The target is the bacterial RNA polymerase-binding transcription factor CarD.

Target sequence: MAVYPAHGVGLIEAIESQTIGGVDQSFYVMRILDNDMTIMIPTANSDNVGLRAIISADEVDKVITILKERDITITPQTWNRRYRDYMDKIKTGSVFEVSVVLRDLYLLRADKDLSYGERKMLDTAKNLLIKEISLAKEIDEQEVELQIEEIFS

Starting binder: NERDREFLRAMVPILIEGLGISKEEIRERAKYKILYPPLGEITANDFKALFREFLGPDDLDPDDLSPEEVNEQVVFFLSGDPLLEDILNE

A model of the two together, with the target as the first chain:
Amino acid sequence: MAVYPAHGVGLIEAIESQTIGGVDQSFYVMRILDNDMTIMIPTANSDNVGLRAIISADEVDKVITILKERDITITPQTWNRRYRDYMDKIKTGSVFEVSVVLRDLYLLRADKDLSYGERKMLDTAKNLLIKEISLAKEIDEQEVELQIEEIFS
Amino acid sequence: NERDREFLRAMVPILIEGLGISKEEIRERAKYKILYPPLGEITANDFKALFREFLGPDDLDPDDLSPEEVNEQVVFFLSGDPLLEDILNE
């Protein structure tokens, strides 16, 4: 199991070689679990795209701690600035940065009606976390979603 | 919500007319989160105007986003949304 930033959790099914422009290259063949899409990632570029292993159960505890943090000030921002800030965090490939995004958006939702873009960003971050936590702890996604919602209830 | 649907509905013709691509290509790129071909300045400006209308006030400088950044936001908005399938079937 591996995580591809912004796309989520996938299963590396194979390593394949192809000759491109007379040069042999090897690729991870990865199936994204969310949409059953298959992608090919050059093995030479895996670090550059932020490919990583799924988190441990201990790291899930850290995610939960981040989601529960409340000593946070959320300032109003334009959509362009919020998109940049949050997408930069999601693109790091760090589950902890995704947790910060989700926490901030849930807290913002308590104070105002979220815009369409903000709601979509919240759903994106939530689905990324649900998928990874479900696999890391071997519990149903529906149960993970309920636990997350309870943190912010 | 109807405003969200109108936003997504308005994005589709900008892609078709600006890039000359089909609804099926839009569906495929949304499913796989594939960036569109580089947006020309006119097409990127059409999206910026749409974003100002539907996402609330931007910074006072509408040139804040490059065409590449606009392309990323277009993919973001179209990807994984069940409303898009309904809109493409209209």
């Amino acid at each position: 199991m591996a995580v591809y930033p912004a796309h989520g959790v996938g299963l590396i099914e194979a390593i394949e070689s192809q000759t491109i422009g007379g040069v042999d290259q090897s690729f991870y063949v990865m199936r994204i679990l969310d949409n059953d899409m298959t992608i090919m990632i050059p093995t030479a570029n895996s670090d550059n795209v932020g490919l990583r292993a799924i988190i441990s159960a201990d790291e899930v505890d850290k995610v939960i701690t981040i989601l529960k943090e409340r000593d946070i000030t959320i300032t109003p921002q334009t959509w362009n600035r919020r998109y940049r800030d949050y997408m930069d965090k999601i693109k790091t490939g760090s589950v902890f940065e995704v947790s910060v995004v989700l926490r901030d958006l849930y807290l913002l939702r308590a104070d105002k009606d979220l815009s369409y873009g903000e709601r979509k960003m919240l759903d994106t971050a939530k689905n990324l976390l649900i998928k990874e936590i479900s696999l890391a702890k071997e519990i149903d996604e529906q149960e993970v979603e309920l636990q997350i919602e309870e943190i912010f209830s | 919500n109807e405003r969200d649907r109108e936003f997504l509905r308005a994005m589709v013709p900008i892609l078709i007319e600006g890039l000359g691509i089909s609804k099926e290509e839009i569906r495929e790129r949304a499913k796989y989160k594939i960036l569109y071909p580089p947006l020309g300045e006119i097409t990127a400006n059409d999206f910026k105007a749409l974003f100002r209308e539907f996402l609330g006030p931007d910074d006072l400088d509408p040139d804040d986003l490059s065409p590449e950044e606009v392309n990323e936001q277009v993919v973001f908005f179209l990807s994984g949304d069940p409303l898009l399938e309904d809109i493409l079937n209209e």

Every structure and binding change described here is a computational prediction, not an experimental observation.

Problem: In what direction, if any, does I34E/F77Y move the starting design's predicted binding?

Solution: Upward, and this candidate becomes the incumbent. Tyr77, in binder helix 4, keeps the phenylalanine's packing against target Tyr116 and Gly117 and its backbone hydrogen bond to Lys120, but leaves Trp79. Binder Asp59 gains hydrogen bonds to the backbone of target Tyr116 and Gly117, while some contacts elsewhere lapse. Binder loop position 34 makes no lasting contact either way, and neither change can be credited alone.

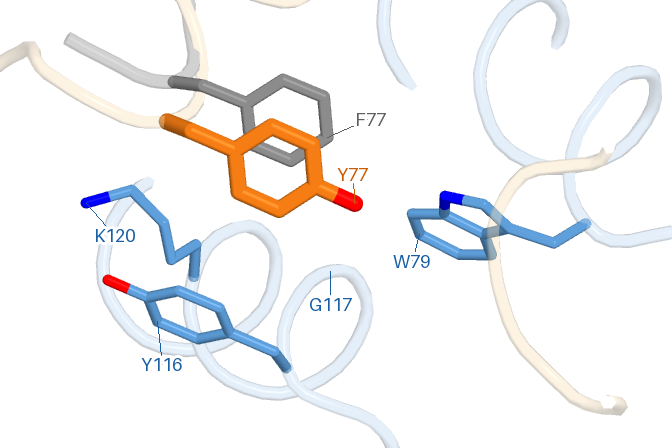
F77Y beside target Trp79, Tyr116, Gly117 and Lys120, with the old side chain gray, the new one orange and target residues blue. These views use one predicted model apiece and draw its polar contacts as dashes; only those that persist from model to model count as bonds in the text.

Problem: Which way does predicted binding move with D4Y/F7M/D61N/E72S?

Solution: Sharply downward, with no reliable bound structure. In the incumbent, Asp4 and Phe7 of helix 1 rest against target Tyr116, and Asp4 and Glu72 form salt bridges with target Arg119 and Arg84, respectively. Removing acids that face a basic surface may explain the loss.

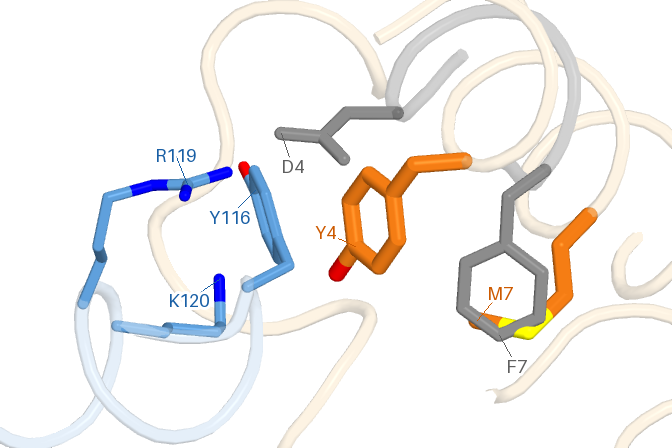
D4Y/F7M near target Tyr116, Arg119 and Lys120.

Problem: Does Y32D/D64N/E69D/F76W compromise predicted binding?

Solution: Yes, severely, and the model cannot place the binder with confidence. The incumbent's Phe76, in helix 4, nestles against target Tyr83, Lys120 and Met121, where tryptophan may be too bulky. The candidate also removes binder Tyr32, which lies against target Met37.

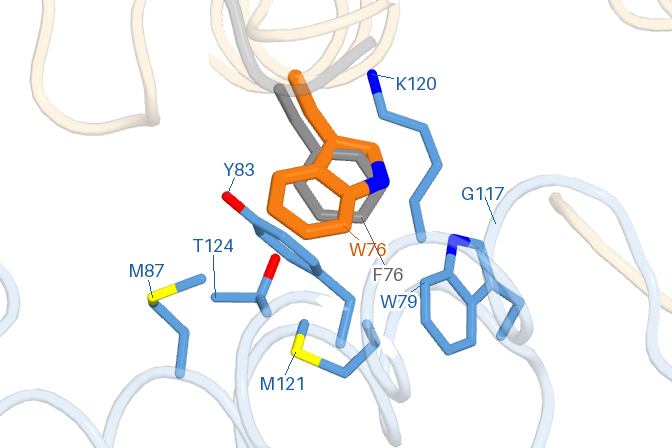
F76W among target Trp79, Tyr83, Met87, Lys120 and Met121.

Problem: With D61E/D81N, is the binder expected to hold the target more firmly?

Solution: No, far less firmly, and its placement is uncertain. Both changes look conservative and fall in loops. Binder Asp61 has a backbone hydrogen bond with target Asn80, while Asp81 hydrogen-bonds to target Tyr116 and pairs with Lys120. Either the extra length at 61 or the amide at 81 could be responsible.

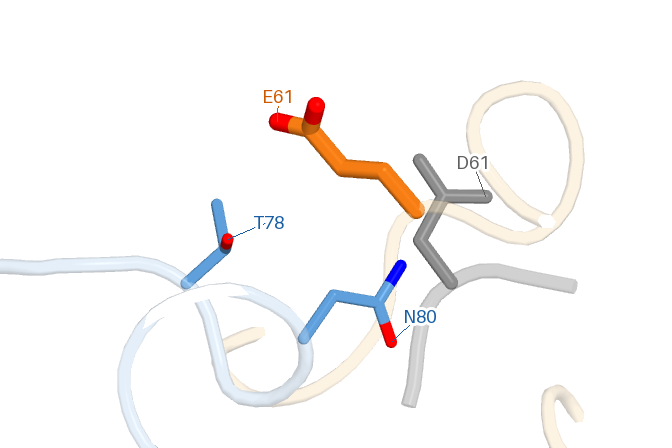
D61E beside target Thr78 and Asn80.

Problem: Is predicted binding impaired by D58M/D59L/D64N/S79Q?

Solution: Yes, heavily, and no dependable complex emerges. The incumbent's Asp59 hydrogen-bonds to the backbone of target Tyr116 and Gly117, which a leucine side chain cannot do. The binder's loops also lose acidic charge, and glutamine may crowd the spot where binder Ser79 meets target Lys120.

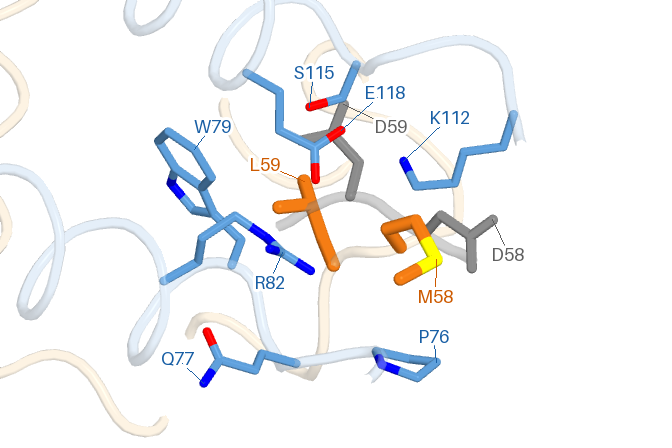
D58M/D59L near target Trp79, Arg82, Lys112, Ser115 and Glu118.

Problem: In what direction, if any, does Y32V/L65W/F76M/Y77V shift computed binding?

Solution: Steeply downward, leaving the binding arrangement unresolved. Binder Phe76 and Tyr77 together cover target Tyr83, Tyr116, Gly117, Lys120 and Met121. Methionine and valine remain hydrophobic but probably cannot replace those broad, flat rings.

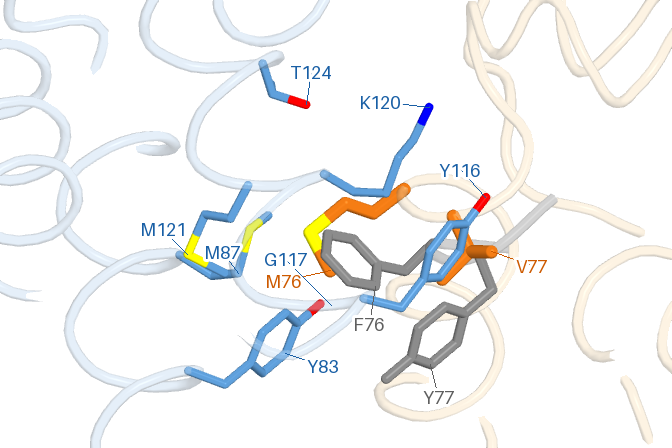
F76M/Y77V facing target Tyr83, Tyr116, Gly117, Lys120 and Met121.

Problem: Which way does modelled binding go with L8E/D59E/Q73Y?

Solution: Far downward. Binder position 8 trades packing against target Tyr116 for a hydrogen bond, perhaps a poor exchange beside an aromatic ring. The longer Glu59 keeps its bond to the target's Gly117 backbone but loses the one to Tyr116. Binder Tyr73 leans on target Tyr83 as glutamine does, while binder Tyr77 slips off Gly117.

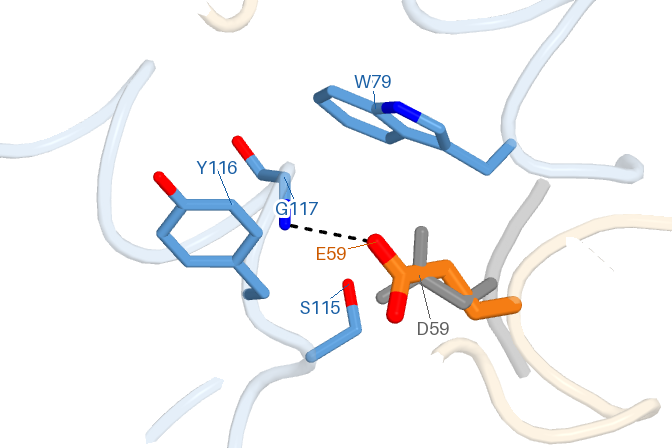
D59E beside target Trp79, Ser115, Tyr116 and Gly117.

Problem: Does T43V/F54Y/L60F/L65I compromise computed binding?

Solution: No, the prediction strengthens, and this candidate is the new incumbent. Tyr54, in binder helix 3, hydrogen-bonds to the backbone of target Tyr116, which phenylalanine lacks the hydroxyl to do. Binder Phe60 settles against target Asn80, which leucine only grazes. Binder Leu55 and Asp59 engage target Trp79, although Phe7 leaves Tyr116. Binder Val43 and Ile65 make little or no contact, so the new aromatics are the likelier contributors.

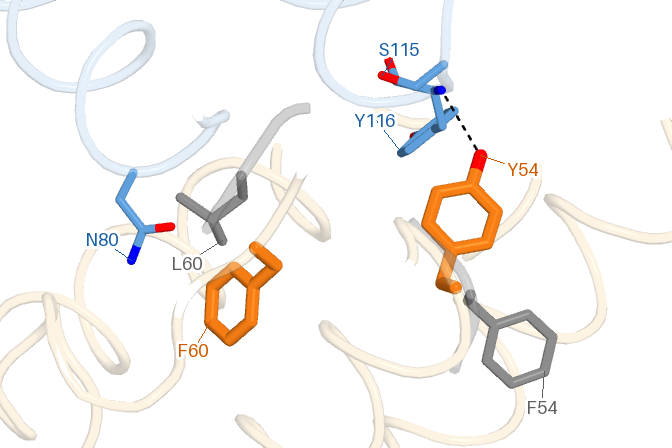
L60F/F54Y near target Asn80, Ser115 and Tyr116, with the old binder superimposed on the new pose.

Problem: Carrying L55F/E69L/Y77F/L78V, is the binder predicted to grip more firmly?

Solution: No, much less firmly. Binder Leu69 lies against target Tyr83 but forfeits the glutamate's salt bridge with Arg84. Binder Phe77 still touches target Trp79 but loses the hydrogen bond that the incumbent's Tyr77 now makes there. Contacts at binder positions 55 and 78 are essentially unchanged. The lost polar interactions may outweigh the added packing.

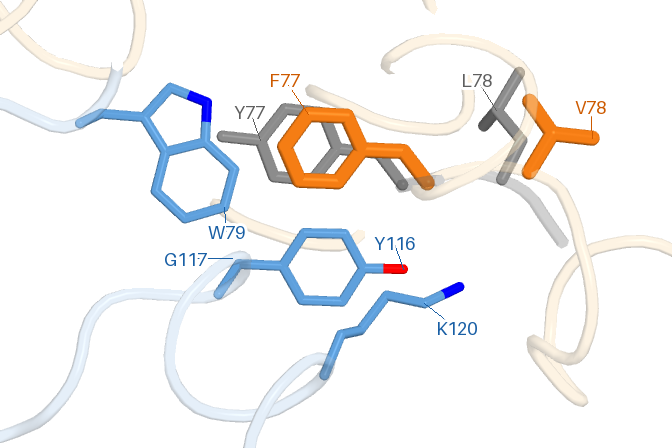
Y77F/L78V beside target Trp79, Tyr116, Gly117 and Lys120.

Problem: Is modelled binding impaired by I65S/F76K/S79T?

Solution: Yes, badly, and the model finds no convincing placement. Lysine replaces the binder ring that sits against target Tyr83, Gly117, Lys120 and Met121. A positive charge in this largely nonpolar site, next to a target lysine, is a plausible cause.

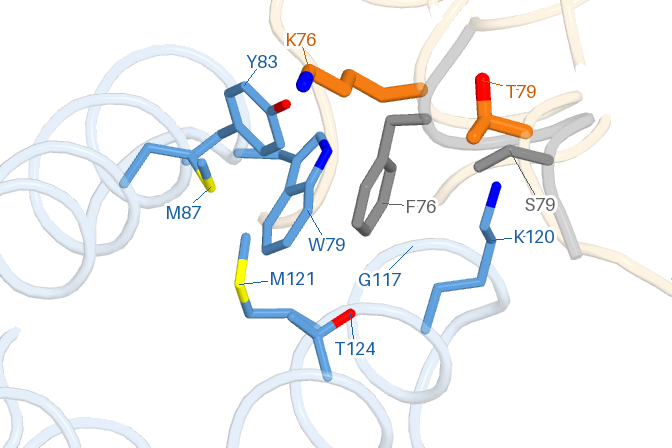
F76K/S79T among target Trp79, Tyr83, Gly117, Lys120 and Met121.

Problem: In what direction, if any, does D4A/K33N/E69A take predicted binding?

Solution: Strongly downward. Binder Ala4 still touches target Tyr116 but cannot pair with Arg119, and Ala69 gives up target Arg84. Binder Asp64 also loses its hold on Arg84, while position 33 stays peripheral. The result suggests that these target arginines favor acidic partners.

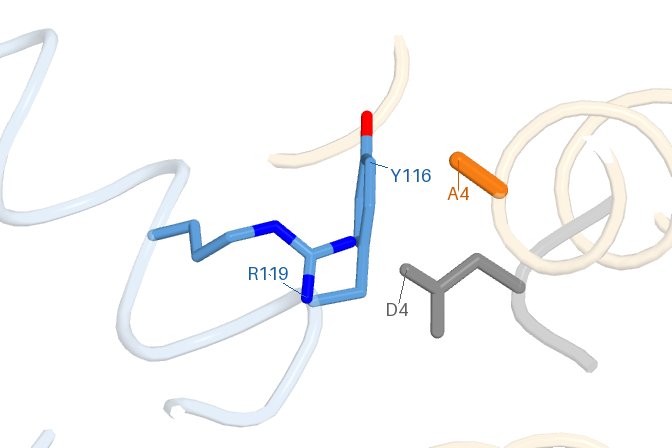
D4A beside target Tyr116 and Arg119.

Problem: Which way does computed binding move with I65T/E72Y/F76L?

Solution: Downward. Binder Leu76 keeps the packing against target Tyr83, Lys120 and Met121 but loses Gly117, and the backbone hydrogen bonds from binder positions 76 and 77 to Lys120 disappear. Binder Tyr72 gains contact with target Lys91, while Thr65 remains marginal. Leucine seems to fill the site less completely than phenylalanine.

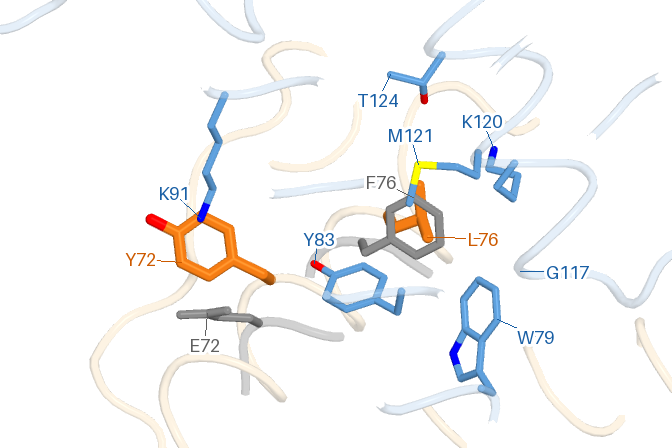
F76L/E72Y near target Tyr83, Lys91, Gly117, Lys120 and Met121.

Problem: Does L8F/L78F/D81S compromise modelled binding?

Solution: No, predicted binding improves, and this candidate takes over as incumbent. Binder Phe8 meets target Tyr116 as leucine does, possibly with a better fit between rings. Binder Ser81 keeps the hydrogen bond to Tyr116, so that bond needs no charge. Binder Phe78 only brushes target Lys120, and Asp59 now sits near the like-charged target Glu118. The contacts do not clearly explain the gain.

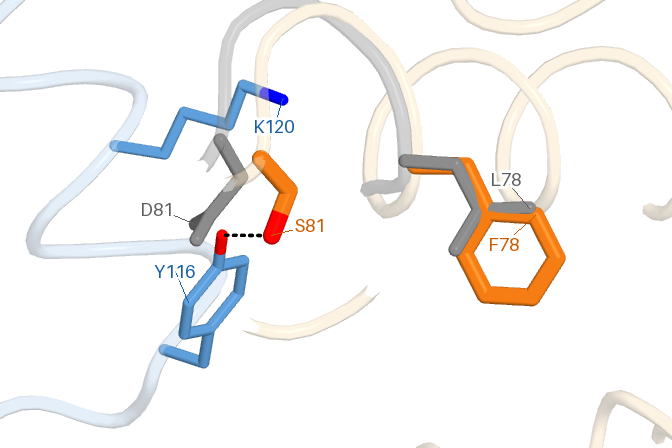
D81S/L78F beside target Tyr116 and Lys120.

Problem: Given F8L/D58Q/I65M/E69R, is the binder expected to hold on more firmly?

Solution: No, far less firmly. Binder Arg69 turns a salt bridge with target Arg84 into a meeting of positive charges, the most evident liability. Binder Phe76 and Tyr77 also lose their backbone bonds to target Lys120. Binder Leu8 still contacts target Tyr116, Gln58 stays peripheral, and Met65 gains packing against target Asn80.

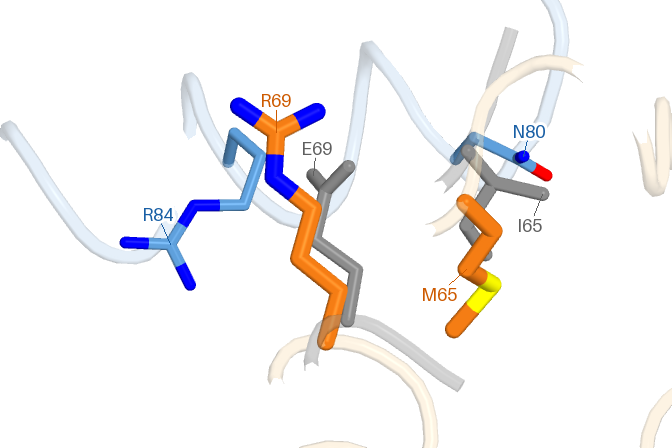
E69R/I65M beside target Asn80 and Arg84.

Problem: Is computed binding impaired by Y54K/F60Y/F76N/Y77E?

Solution: Yes, greatly, with no trustworthy bound structure. Polar or charged side chains replace the binder's rings at 54, 76 and 77. Stripping this much aromatic surface from around target Trp79, Tyr83 and Tyr116 probably dismantles the center of the interface.

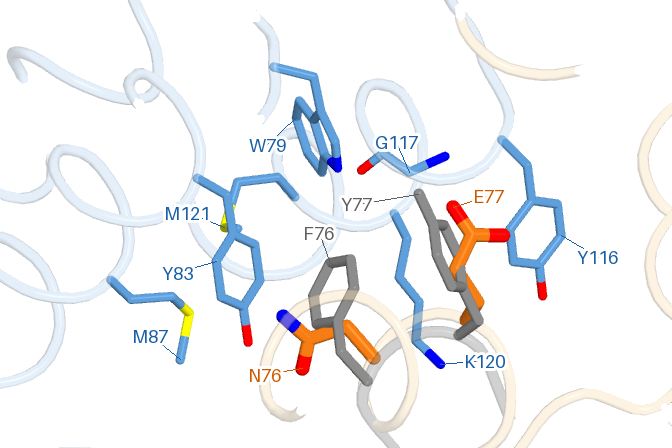
F76N/Y77E near target Trp79, Tyr83, Tyr116 and Lys120, with the candidate superimposed on the incumbent's pose.

Problem: In what direction, if any, does Y54F/Y77F move predicted binding?

Solution: Neither; it stays about level, and the incumbent remains. Without their hydroxyls, binder position 54 loses its hydrogen bond to the target's Tyr116 backbone, and position 77 loses its bond to target Trp79. New packing may compensate, with binder Phe77 and Phe60 against Trp79 and Phe7 against Tyr116. These hydroxyls thus appear dispensable here, which cautions against crediting them with the earlier gains.

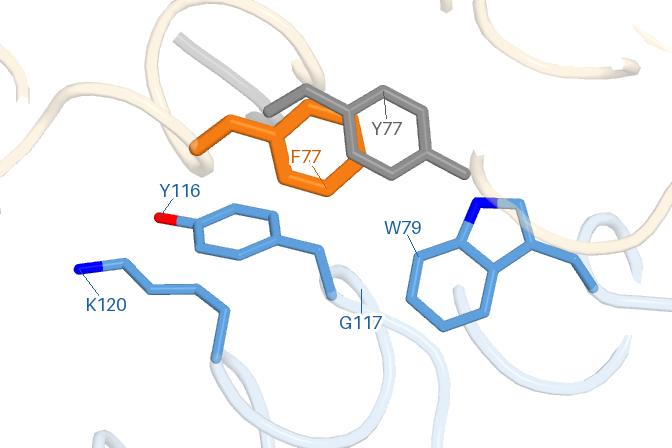
Y77F beside target Trp79, Tyr116, Gly117 and Lys120.

Problem: Which way does modelled binding go with I42E/E68D/V70I?

Solution: Downward. None of these positions in binder helices 3 and 4 touches the target consistently, before or after, and binder Glu72 even gains contacts with target Tyr83 and Lys91. The interface does not explain the decline, which might instead reflect less stable binder helices.

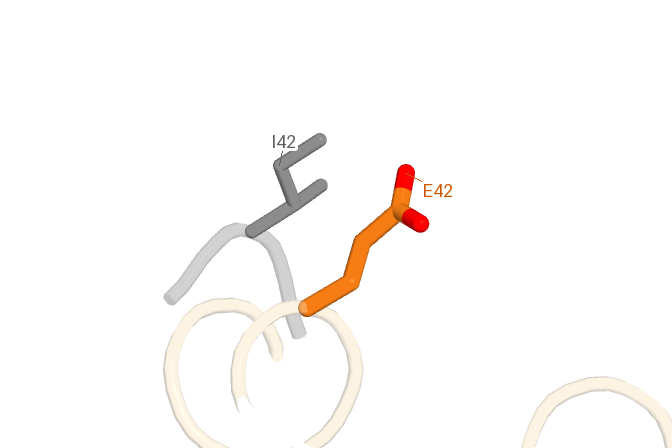
I42E, with no target residue close enough to be shown.

Problem: Does D59N/D64Y compromise predicted binding?

Solution: Yes, severely. Binder Asn59 keeps its hydrogen bonds to the target's Trp79 backbone and escapes the repulsion from Glu118, but loses the salt bridge with Arg82. Binder Tyr64 lies against target Arg81 and Arg84 instead of pairing with their charges. Hydrogen bonds and packing apparently cannot replace these loop acids together.

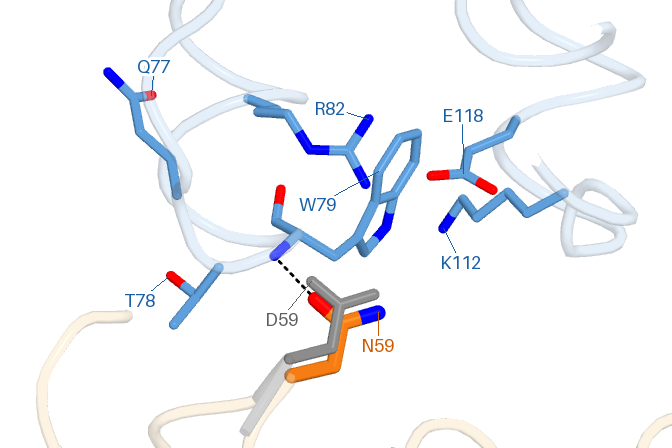
D59N near target Thr78, Trp79, Arg82 and Glu118.

The best design carries I34E/F77Y, T43V/F54Y/L60F/L65I and L8F/L78F/D81S. It is predicted to bind far better than the starting design, through a confidently modelled interface.

Final binder: NERDREFFRAMVPILIEGLGISKEEIRERAKYKELYPPLGEIVANDFKALFREYLGPDDFDPDDISPEEVNEQVVFYFSGSPLLEDILNE

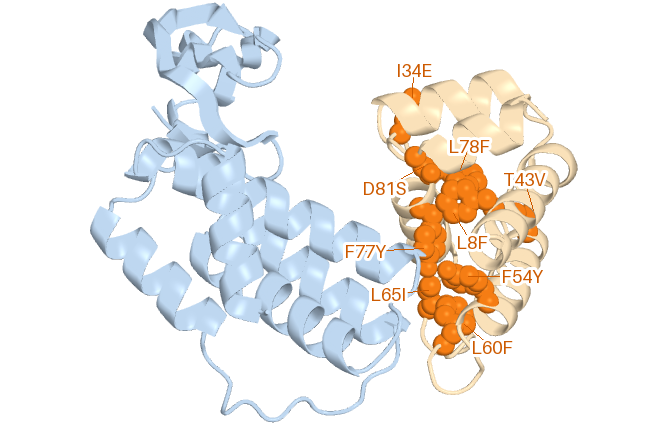
The whole final complex, with the target pale blue, the binder pale orange and side chains that differ from the start as orange spheres.

The predictions favor an aromatic center flanked by acids, although every candidate combines changes, so single-position preferences are inferences. At the center, they favor binder Phe76 against target Tyr83, Gly117, Lys120 and Met121, with tyrosine or phenylalanine at 77 beside target Trp79 and Tyr116. Around it, binder Phe8 and Tyr54 meet target Tyr116, Leu55 and Gln73 meet Trp79, and Phe60 meets Asn80. Phenylalanine also appears acceptable at 54. Small polar side chains suit the binder's last loop, where Ser79 bonds to target Lys120 and Ser81 to Tyr116.

For the target's arginines, the predictions favor binder Asp4 opposite Arg119, Asp59 opposite Arg82, Asp64 opposite Arg81 and Arg84, and Glu69 opposite Arg84. They disfavor candidates that neutralize or reverse these charges, replace Phe76, or remove the ring at 77. They also counsel caution with changes that look conservative or lie away from the interface, since both kinds appear in candidates with weaker predicted binding.